Sequence changes in a nanobody against a Methylobacterium DUF6883 domain-containing protein

Target sequence: MTDGFVAVTWVVEHAKITRYLLDLSHKEGGSKAKYLLALGFTPDDPETLASALVRHALAHMPGRHVDPPIGLRRVIFEGETETPDGRSLSICAVWELTTLTEIRLITVVPLTK

Starting nanobody, numbered sequentially rather than by an antibody scheme: QVQLVESGGGLVQAGDSLRLSCAASGRTSSVFAMGWFRQAPGKERERVASILVGVRFIDYADSVKGRFTISRDNAKRTLYLQMNTLKPEDTAVYYCAARDDSYRTYWGQGTQVTVSS

Folding the sequences together gives this model.
């Protein structure tokens, strides 16, 4: 049995990785890109960051659940996980339950500590 | 600890289709990503397509978007590349790759695809 996520599909949108999180020129995402690129993630290999974000979420289950007055439930995972080169990815990752069986990445915020 | 064996390459005419297969064996339960790469004579190896295991995420090189489709059969532990509308510039040795949860990358020996005009 899965712990609260029976048959859950993790969704990471390609544009979230390549046009936001790893895009230095993005108006709101540029500082996130600076952090993530410095850890060795690259837009030439976007699946590595996408995978790392799901592994981060699994390592920090069950996360913090937020039920907004309007909109879908969000799940927030906060903490560290290992990067490809053995360093630490330290982030707050916000996900949204888009269906009963699907959870989609919204955003990532680096933890400055 | 992961072995990958490609098959399905060959000589075809421009406009034809081919399907490549990659059979994975060994400690495959730790594999989180798989992909296809290719290397043409005198060129650097380039990524063609990649797919995550357990996550909905697929990436294609711009040169193959709309023509190639990557897929995986979890029960058979087999990765596929459906290549439609083949062009001479698709001529290359095609390699299957897998990455495990220690970020180690495993490669197959490659299969030749040759597209004649």
């Amino acid at each position: 049995m899965t712990d609260g996520f029976v048959a859950v599909t993790w969704v990471v949108e390609h544009a979230k990785i390549t046009r936001y999180l790893l895009d230095l020129s993005h108006k709101e995402g540029g500082s996130k890109a600076k952090y993530l690129l410095a850890l060795g993630f690259t837009p030439d290999d976007p699946e590595t960051l996408a995978s790392a974000l799901v592994r981060h979420a699994l390592a920090h289950m069950p996360g913090r659940h937020v039920d907004p007055p309007i909109g879908l439930r969000r799940v927030i995972f906060e903490g560290e996980t290992e990067t490809p080169d053995g360093r630490s990815l330290s982030i707050c990752a916000v996900w949204e339950l888009t269906t009963l069986t699907e959870i989609r990445l919204i955003t990532v915020v680096p933890l400055t500590k | 600890q992961v072995q990958l064996v490609e098959s399905g390459g060959g000589l075809v005419q421009a406009g034809d289709s081919l399907r490549l297969s990659c059979a994975a064996s060994g400690r495959t339960s730790s594999v989180f990503a798989m992909g296809w790469f290719r290397q043409a004579p005198g060129k650097e190896r380039e990524r063609v397509a990649s797919i995550l295991v357990g996550v909905r995420f697929i990436d294609y090189a711009d040169s193959v978007k709309g023509r190639f489709t990557i897929s995986r059969d979890n029960a058979k532990r087999t990765l596929y590349l459906q290549m439609n509308t083949l062009k001479p510039e698709d001529t290359a040795v095609y390699y299957c790759a897998a990455r495990d949860d220690s970020y180690r990358t495993y490669w197959g020996q490659g299969t030749q695809v040759t597209v004649s005009s």

All structures and binding effects described here are computed, and none are measured.

Round 1. Arg56→Gly alters CDR2 of the binder, where the arginine forms a backbone hydrogen bond with target Trp10, rests against Val11 and makes a salt bridge with Glu102. Against the target, the variant is predicted to perform far worse than the parent sequence and is discarded. No reliable binding mode emerges. Glycine removes the side chain and loosens the backbone, which may undermine pairing with the target strand.

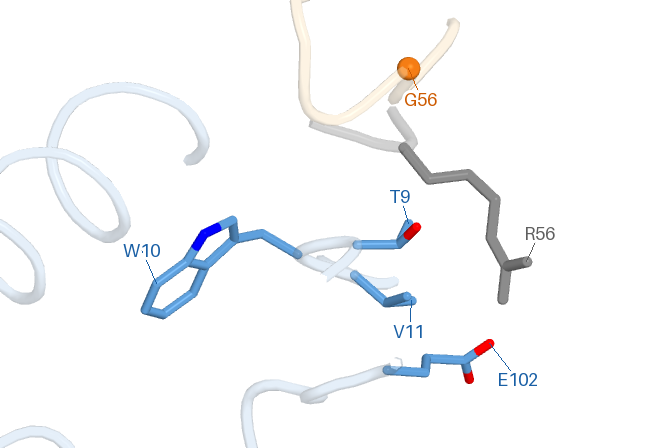
Arg56→Gly overlaid on the parent pose near target Thr9, Trp10, Val11 and Glu102, with the old side chain gray, the new one orange and target residues blue. Throughout, dashed lines are the polar contacts of just the one model drawn; the description keeps to bonds found in a majority of the models.

Round 2. Phe57→Asn replaces a CDR2 ring that lies against target Val12, His14, Pro46, Glu47 and Ala50. In this variant, the predicted bond with the target is far weaker than in the parent sequence, which is retained. The complex cannot be modelled with confidence. A small polar amide is probably a poor cover for this largely nonpolar patch.

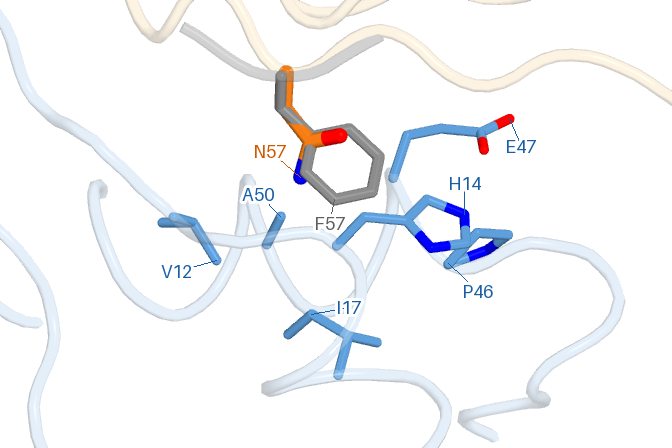
Phe57→Asn overlaid on the parent pose, with target Val12, His14, Ile17, Pro46, Glu47 and Ala50.

Round 3. Gly54→Trp and Asp59→Asn are made together in CDR2. The glycine grazes target Trp10, while the aspartate hydrogen-bonds to His14, contacts Pro46 and sits near the like-charged Glu47. Put simply, the pair is expected to make the binder stick far less tightly, and it is dropped. The placement is uncertain. Either added bulk or a weakened interaction with target His14 could be responsible.

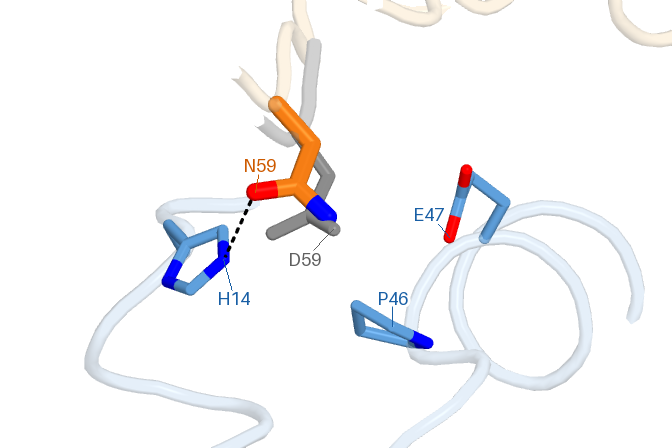
Asp59→Asn with target His14, Pro46 and Glu47.

Round 4. Phe57→Leu exchanges the ring spanning target Val12, His14 and the Pro46–Ala50 helical turn for an aliphatic group. The variant is predicted to perform far worse than the parent sequence and is rejected. It finds no well-defined position, suggesting that hydrophobicity alone cannot replace a broad, flat ring.

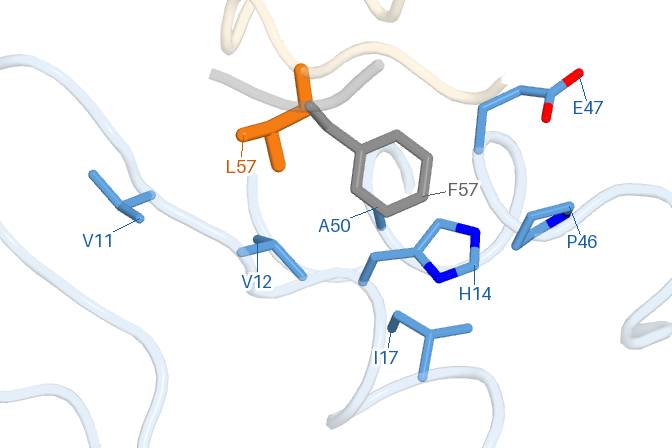
Phe57→Leu overlaid on the parent pose, with target Val12, His14, Pro46, Glu47 and Ala50 among the residues drawn.

Round 5. Arg56→Tyr is combined with Phe57→Leu, altering the binder's contacts with target Trp10, Val11 and Glu102 and with the neighbouring nonpolar patch. The modelled bond is far weaker than in the parent sequence, and neither change is kept. The docking is unreliable. Leucine alone gives a similar result, so this shows only that tyrosine does not compensate.

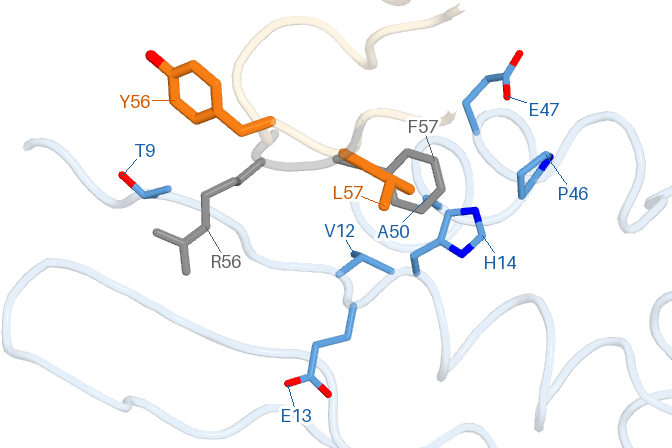
Arg56→Tyr and Phe57→Leu overlaid on the parent pose, near target Thr9, Val12, His14, Pro46 and Glu47.

Round 6. Thr105→Arg changes a CDR3 residue that has no persistent contact with the target. The change is predicted to make the binder stick more tightly, and the variant becomes the parent sequence. Arg105 forms a salt bridge with target Asp45. Its long, positive side chain probably helps by reaching an acidic loop residue that threonine cannot.

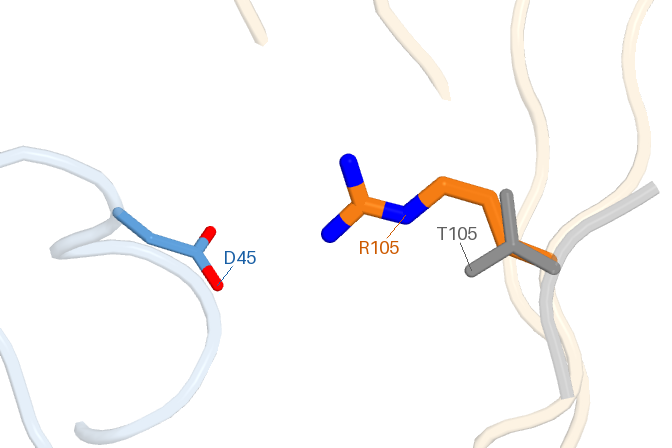
Thr105→Arg with target Asp45.

Round 7. Arg56→Glu reverses the charge of a residue that, in the current parent, contacts target Thr9 and Val11, pairs backbones with Trp10 and Val12, and bridges to Glu102. The variant is predicted to perform worse than the parent sequence and is set aside. Glu56 keeps the Trp10 bond and Val11 contact, but loses Thr9 and Val12 and faces Glu102 with a like charge. Binder Tyr103 gains a contact with target Thr83. Repulsion plausibly explains the decline, while the milder result than with glycine suggests that side-chain packing and backbone restraint also matter.

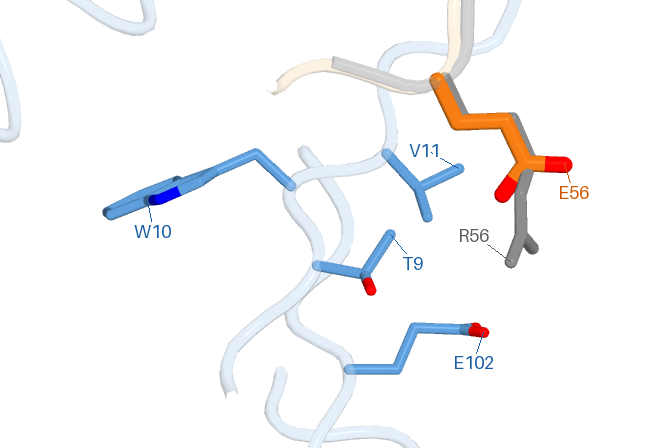
Arg56→Glu with target Thr9, Trp10, Val11 and Glu102.

Round 8. Ser50→Leu and Leu52→Phe enlarge CDR2 residues facing a target helix. The serine hydrogen-bonds to target Glu47, and the leucine lies against Glu47, Ala50 and Ser51. The computed bond is far weaker than in the parent sequence, so both are discarded. No dependable complex results. Crowding or loss of the serine's hydrogen bond may be the cause, but the changes cannot be separated.

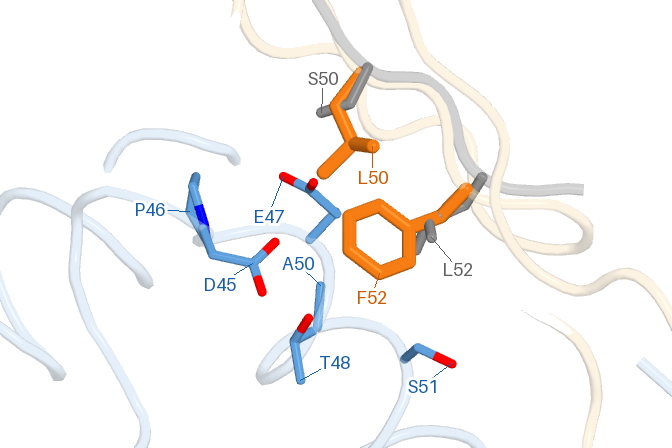
Ser50→Leu and Leu52→Phe overlaid on the parent pose, with target Asp45 through Thr48, Ala50 and Ser51.

Round 9. Phe57→Met puts a flexible chain in place of the ring, whose contacts on the target patch now include Ile17. The binder is expected to stick far less tightly, and phenylalanine stays. The binding geometry is unresolved. Methionine is nonpolar and of comparable length, but presumably lacks the rigid face this surface needs.

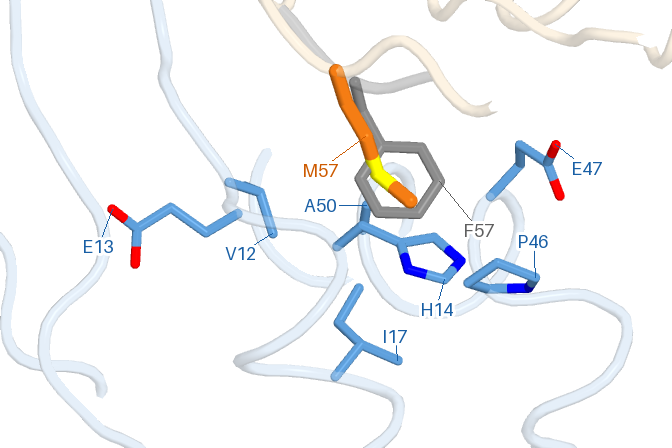
Phe57→Met with target Val12, Glu13, His14, Ile17, Pro46, Glu47 and Ala50.

Round 10. Ser30→Arg alters a CDR1 residue with no lasting target contact. The variant is predicted to perform on par with the parent sequence and is not adopted. Arg30 likewise finds no partner, although binder Tyr103 again touches target Thr83. Added positive charge apparently offers little without an acidic group in reach.

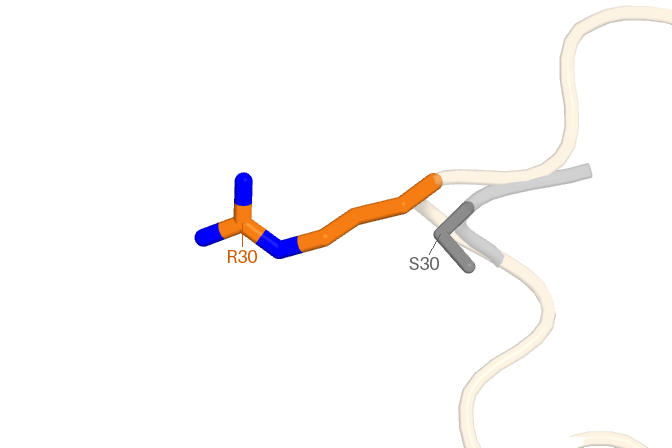
Ser30→Arg, with no target residue close enough to be drawn.

Round 11. Ser30→Ile and Phe57→Ile combine a change away from the interface with one on the patch around target Val12 and Pro46. The predicted bond is far weaker than in the parent sequence, and the pair is dropped. The model gives no trustworthy arrangement. Earlier rounds make loss of the ring the likelier cause, though neither isoleucine is tested alone.

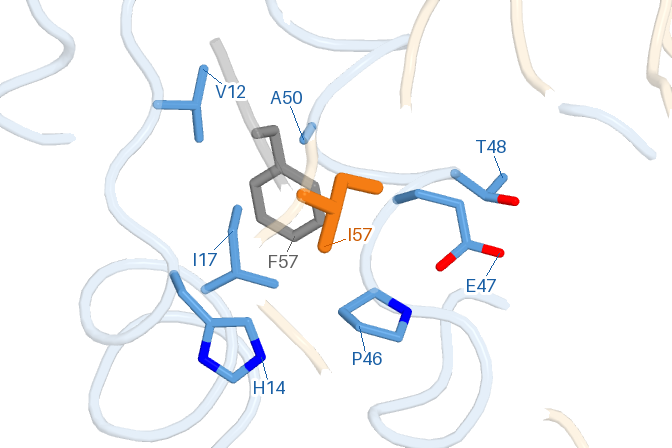
Phe57→Ile overlaid on the parent pose, near target Val12, His14, Ile17, Pro46, Glu47 and Ala50.

Round 12. Tyr103→Leu replaces a CDR3 residue that nestles against target Thr48, Arg55 and Pro84 and hydrogen-bonds to Arg55. The change is predicted to make the binder stick far less tightly and is rejected. The variant cannot be placed reliably. Leucine has neither the ring nor the hydroxyl, and either may be needed against the target's arginine and proline.

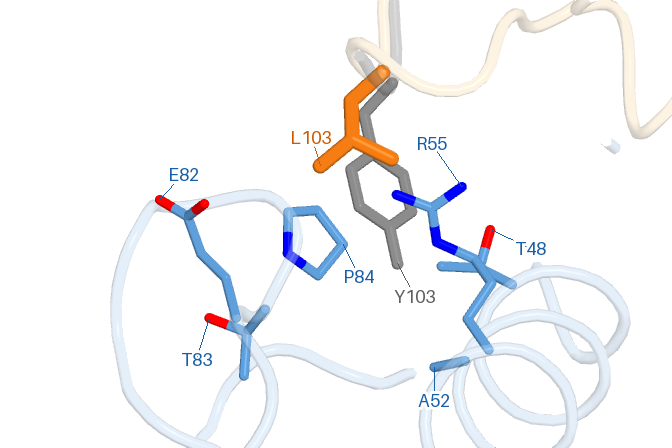
Tyr103→Leu overlaid on the parent pose, with target Thr48, Ala52, Arg55, Glu82, Thr83 and Pro84.

Round 13. Phe57→Gln places a longer amide than asparagine on the patch formed by target Val12, His14, Ile17, Pro46, Glu47 and Ala50. The variant is predicted to perform far worse than the parent sequence, which stands. Its orientation is undetermined. With polar and aliphatic replacements faring alike, the ring's shape appears to be what matters.

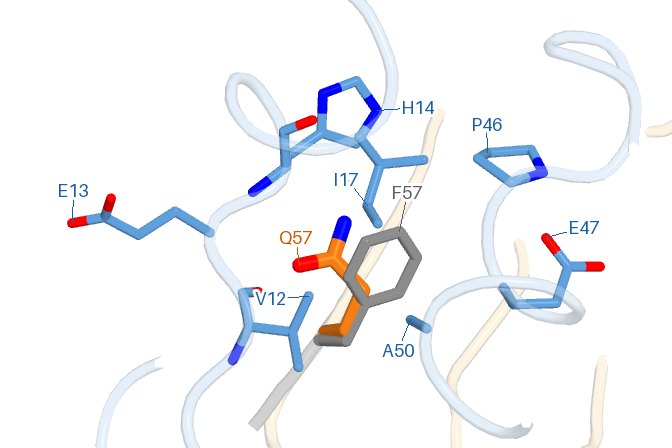
Phe57→Gln overlaid on the parent pose, near target Val12, His14, Ile17, Pro46, Glu47 and Ala50.

Round 14. Arg99→Met neutralizes a CDR3 residue that forms a salt bridge with target Asp45 and a hydrogen bond with Thr48. The modelled bond with the target is about as strong as in the parent sequence, and arginine is retained. Met99 only brushes Thr48, while binder Tyr103 picks up target Thr83. The lost polar contacts seem dispensable, perhaps because binder Arg105 also pairs with Asp45.

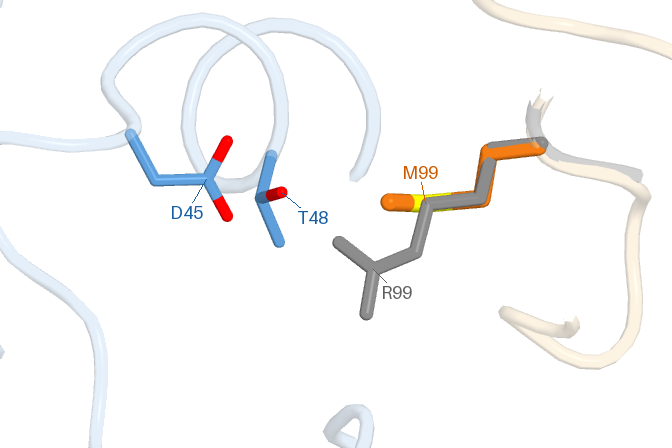
Arg99→Met with target Asp45 and Thr48.

Round 15. Arg99→Ile puts a branched side chain at the same site, opposite target Asp45 and Thr48. The binder is expected to stick far less tightly, and the change is discarded. No credible complex is obtained. Since methionine is tolerated, lost charge is an insufficient explanation. Branching next to the backbone may instead crowd the site or distort CDR3.

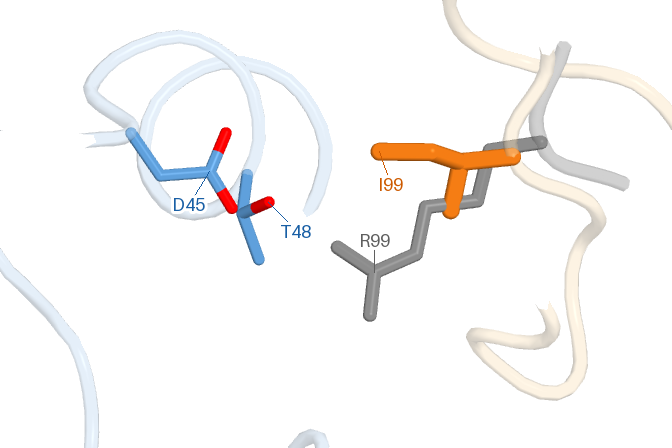
Arg99→Ile with target Asp45 and Thr48.

Round 16. Arg56→Lys and Arg105→Trp replace the binder's salt-bridge partners for target Glu102 and Asp45, respectively. The variant is predicted to perform worse than the parent sequence and is not kept. Lys56 preserves the Glu102 bridge and most strand contacts, but not the backbone bond to Val12. Trp105 merely skims target Glu47, and binder Asp101 loses its backbone hydrogen bond to target Arg55. Losing the Asp45 bridge would fit round 6, although the lysine may contribute.

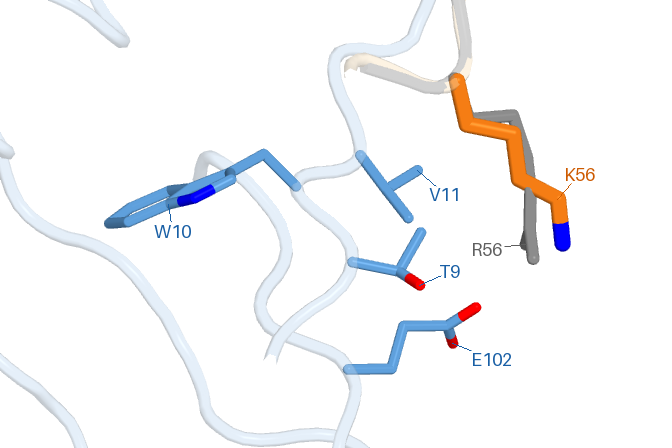
Arg56→Lys with target Thr9, Trp10, Val11 and Glu102.

Round 17. Phe32→Trp in CDR1 accompanies Gly54→Asn in CDR2. The phenylalanine rests on target Ser51, and the glycine lightly touches Trp10. The predicted bond is stronger than in the parent sequence, and both changes are carried forward. Trp32 lies against target Val54, Arg55 and Leu58, Asn54 still only grazes Trp10, and binder Tyr103 adds target Thr83. Wider coverage by the larger ring is a plausible reason, but neither change is isolated.

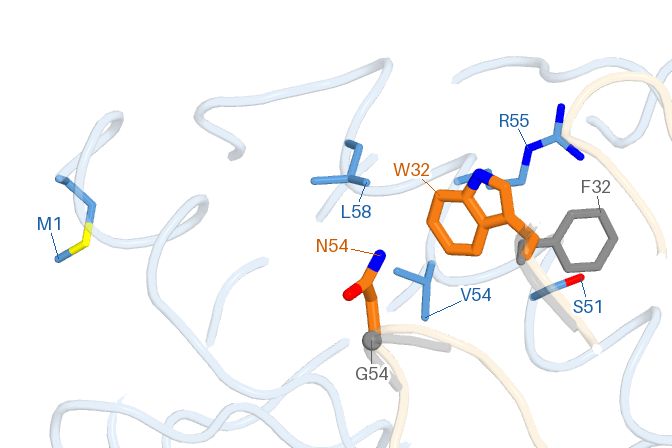
Phe32→Trp and Gly54→Asn with target Met1, Ser51, Val54, Arg55 and Leu58.

Round 18. Leu52→Asn makes polar a CDR2 side chain that sits against target Glu47, Ala50 and Ser51. Put simply, the binder is predicted to stick far more tightly, and this variant becomes the parent sequence. Asn52 hydrogen-bonds to target Ser51 and the Glu47 backbone. Around it, binder Asn54 bonds to the Ser51 backbone, Ala33 meets Glu47, and Trp32 trades target Val54 for Ala52. Binder Asp59 also no longer lies close to Glu47. The compact amide probably satisfies polar groups that leucine only covers, letting the loops settle against the helix.

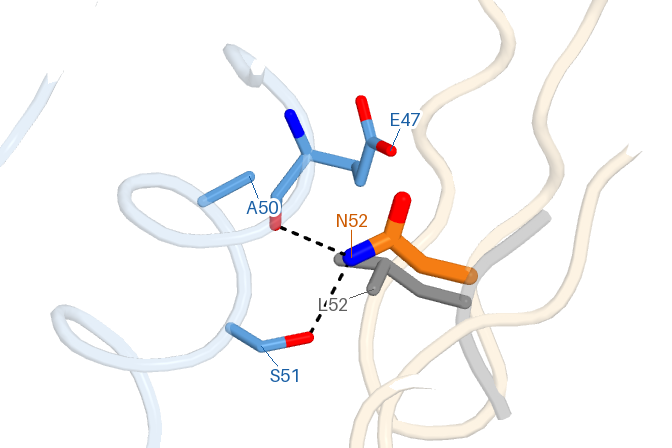
Leu52→Asn with target Glu47, Ala50 and Ser51.

Round 19. Asn54→Leu replaces an amide that now hydrogen-bonds to both the backbone and side chain of target Ser51. The variant is predicted to perform far worse than the parent sequence and is rejected. Its binding mode is uncertain. Leucine cannot make these bonds and may also suit the loop's turn less well than glycine or asparagine, as may the tryptophan of round 3.

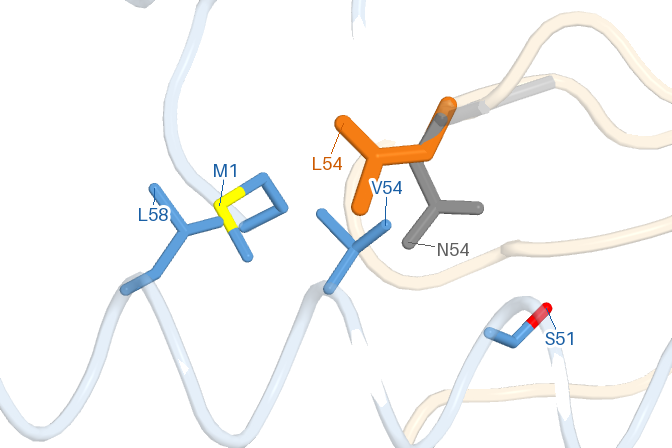
Asn54→Leu with target Met1, Ser51, Val54 and Leu58.

The best design is that of round 18, carrying Phe32→Trp, Leu52→Asn, Gly54→Asn and Thr105→Arg. It has a confidently modelled interface and is predicted to bind far better than the starting nanobody.

Final sequence: QVQLVESGGGLVQAGDSLRLSCAASGRTSSVWAMGWFRQAPGKERERVASINVNVRFIDYADSVKGRFTISRDNAKRTLYLQMNTLKPEDTAVYYCAARDDSYRRYWGQGTQVTVSS

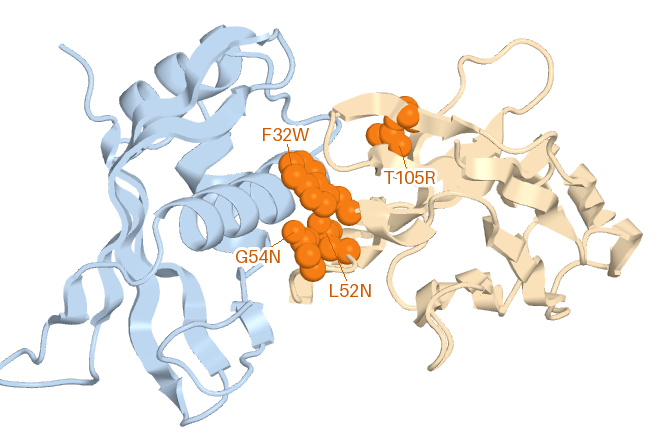
The final complex, with the target pale blue, the binder pale orange and side chains that differ from the start as orange spheres.

The predictions favor aromatic side chains at binder positions 57 and 103: phenylalanine on the patch around target Val12, His14 and Pro46, and tyrosine between target Arg55 and Pro84. Along the target helix bearing Glu47 and Ser51, they favor small hydrogen-bonding residues, especially Asn52 and Asn54 beside the retained Ser50. Binder Trp32 packs farther along that helix, though its benefit is seen only together with Asn54.

Positive charge is favored where it meets an acid. Binder Arg56 reaches target Glu102 while its backbone pairs with Trp10 and Val12, and Arg105 reaches target Asp45 and, in the final model, Glu47. Binder position 99 accepts unbranched arginine or methionine, and arginine at position 30 adds nothing evident. The predictions argue against the nonaromatic residues tried at binder positions 57 and 103, glycine or negative charge at 56, isoleucine at 99, and large nonpolar side chains at 52 and 54.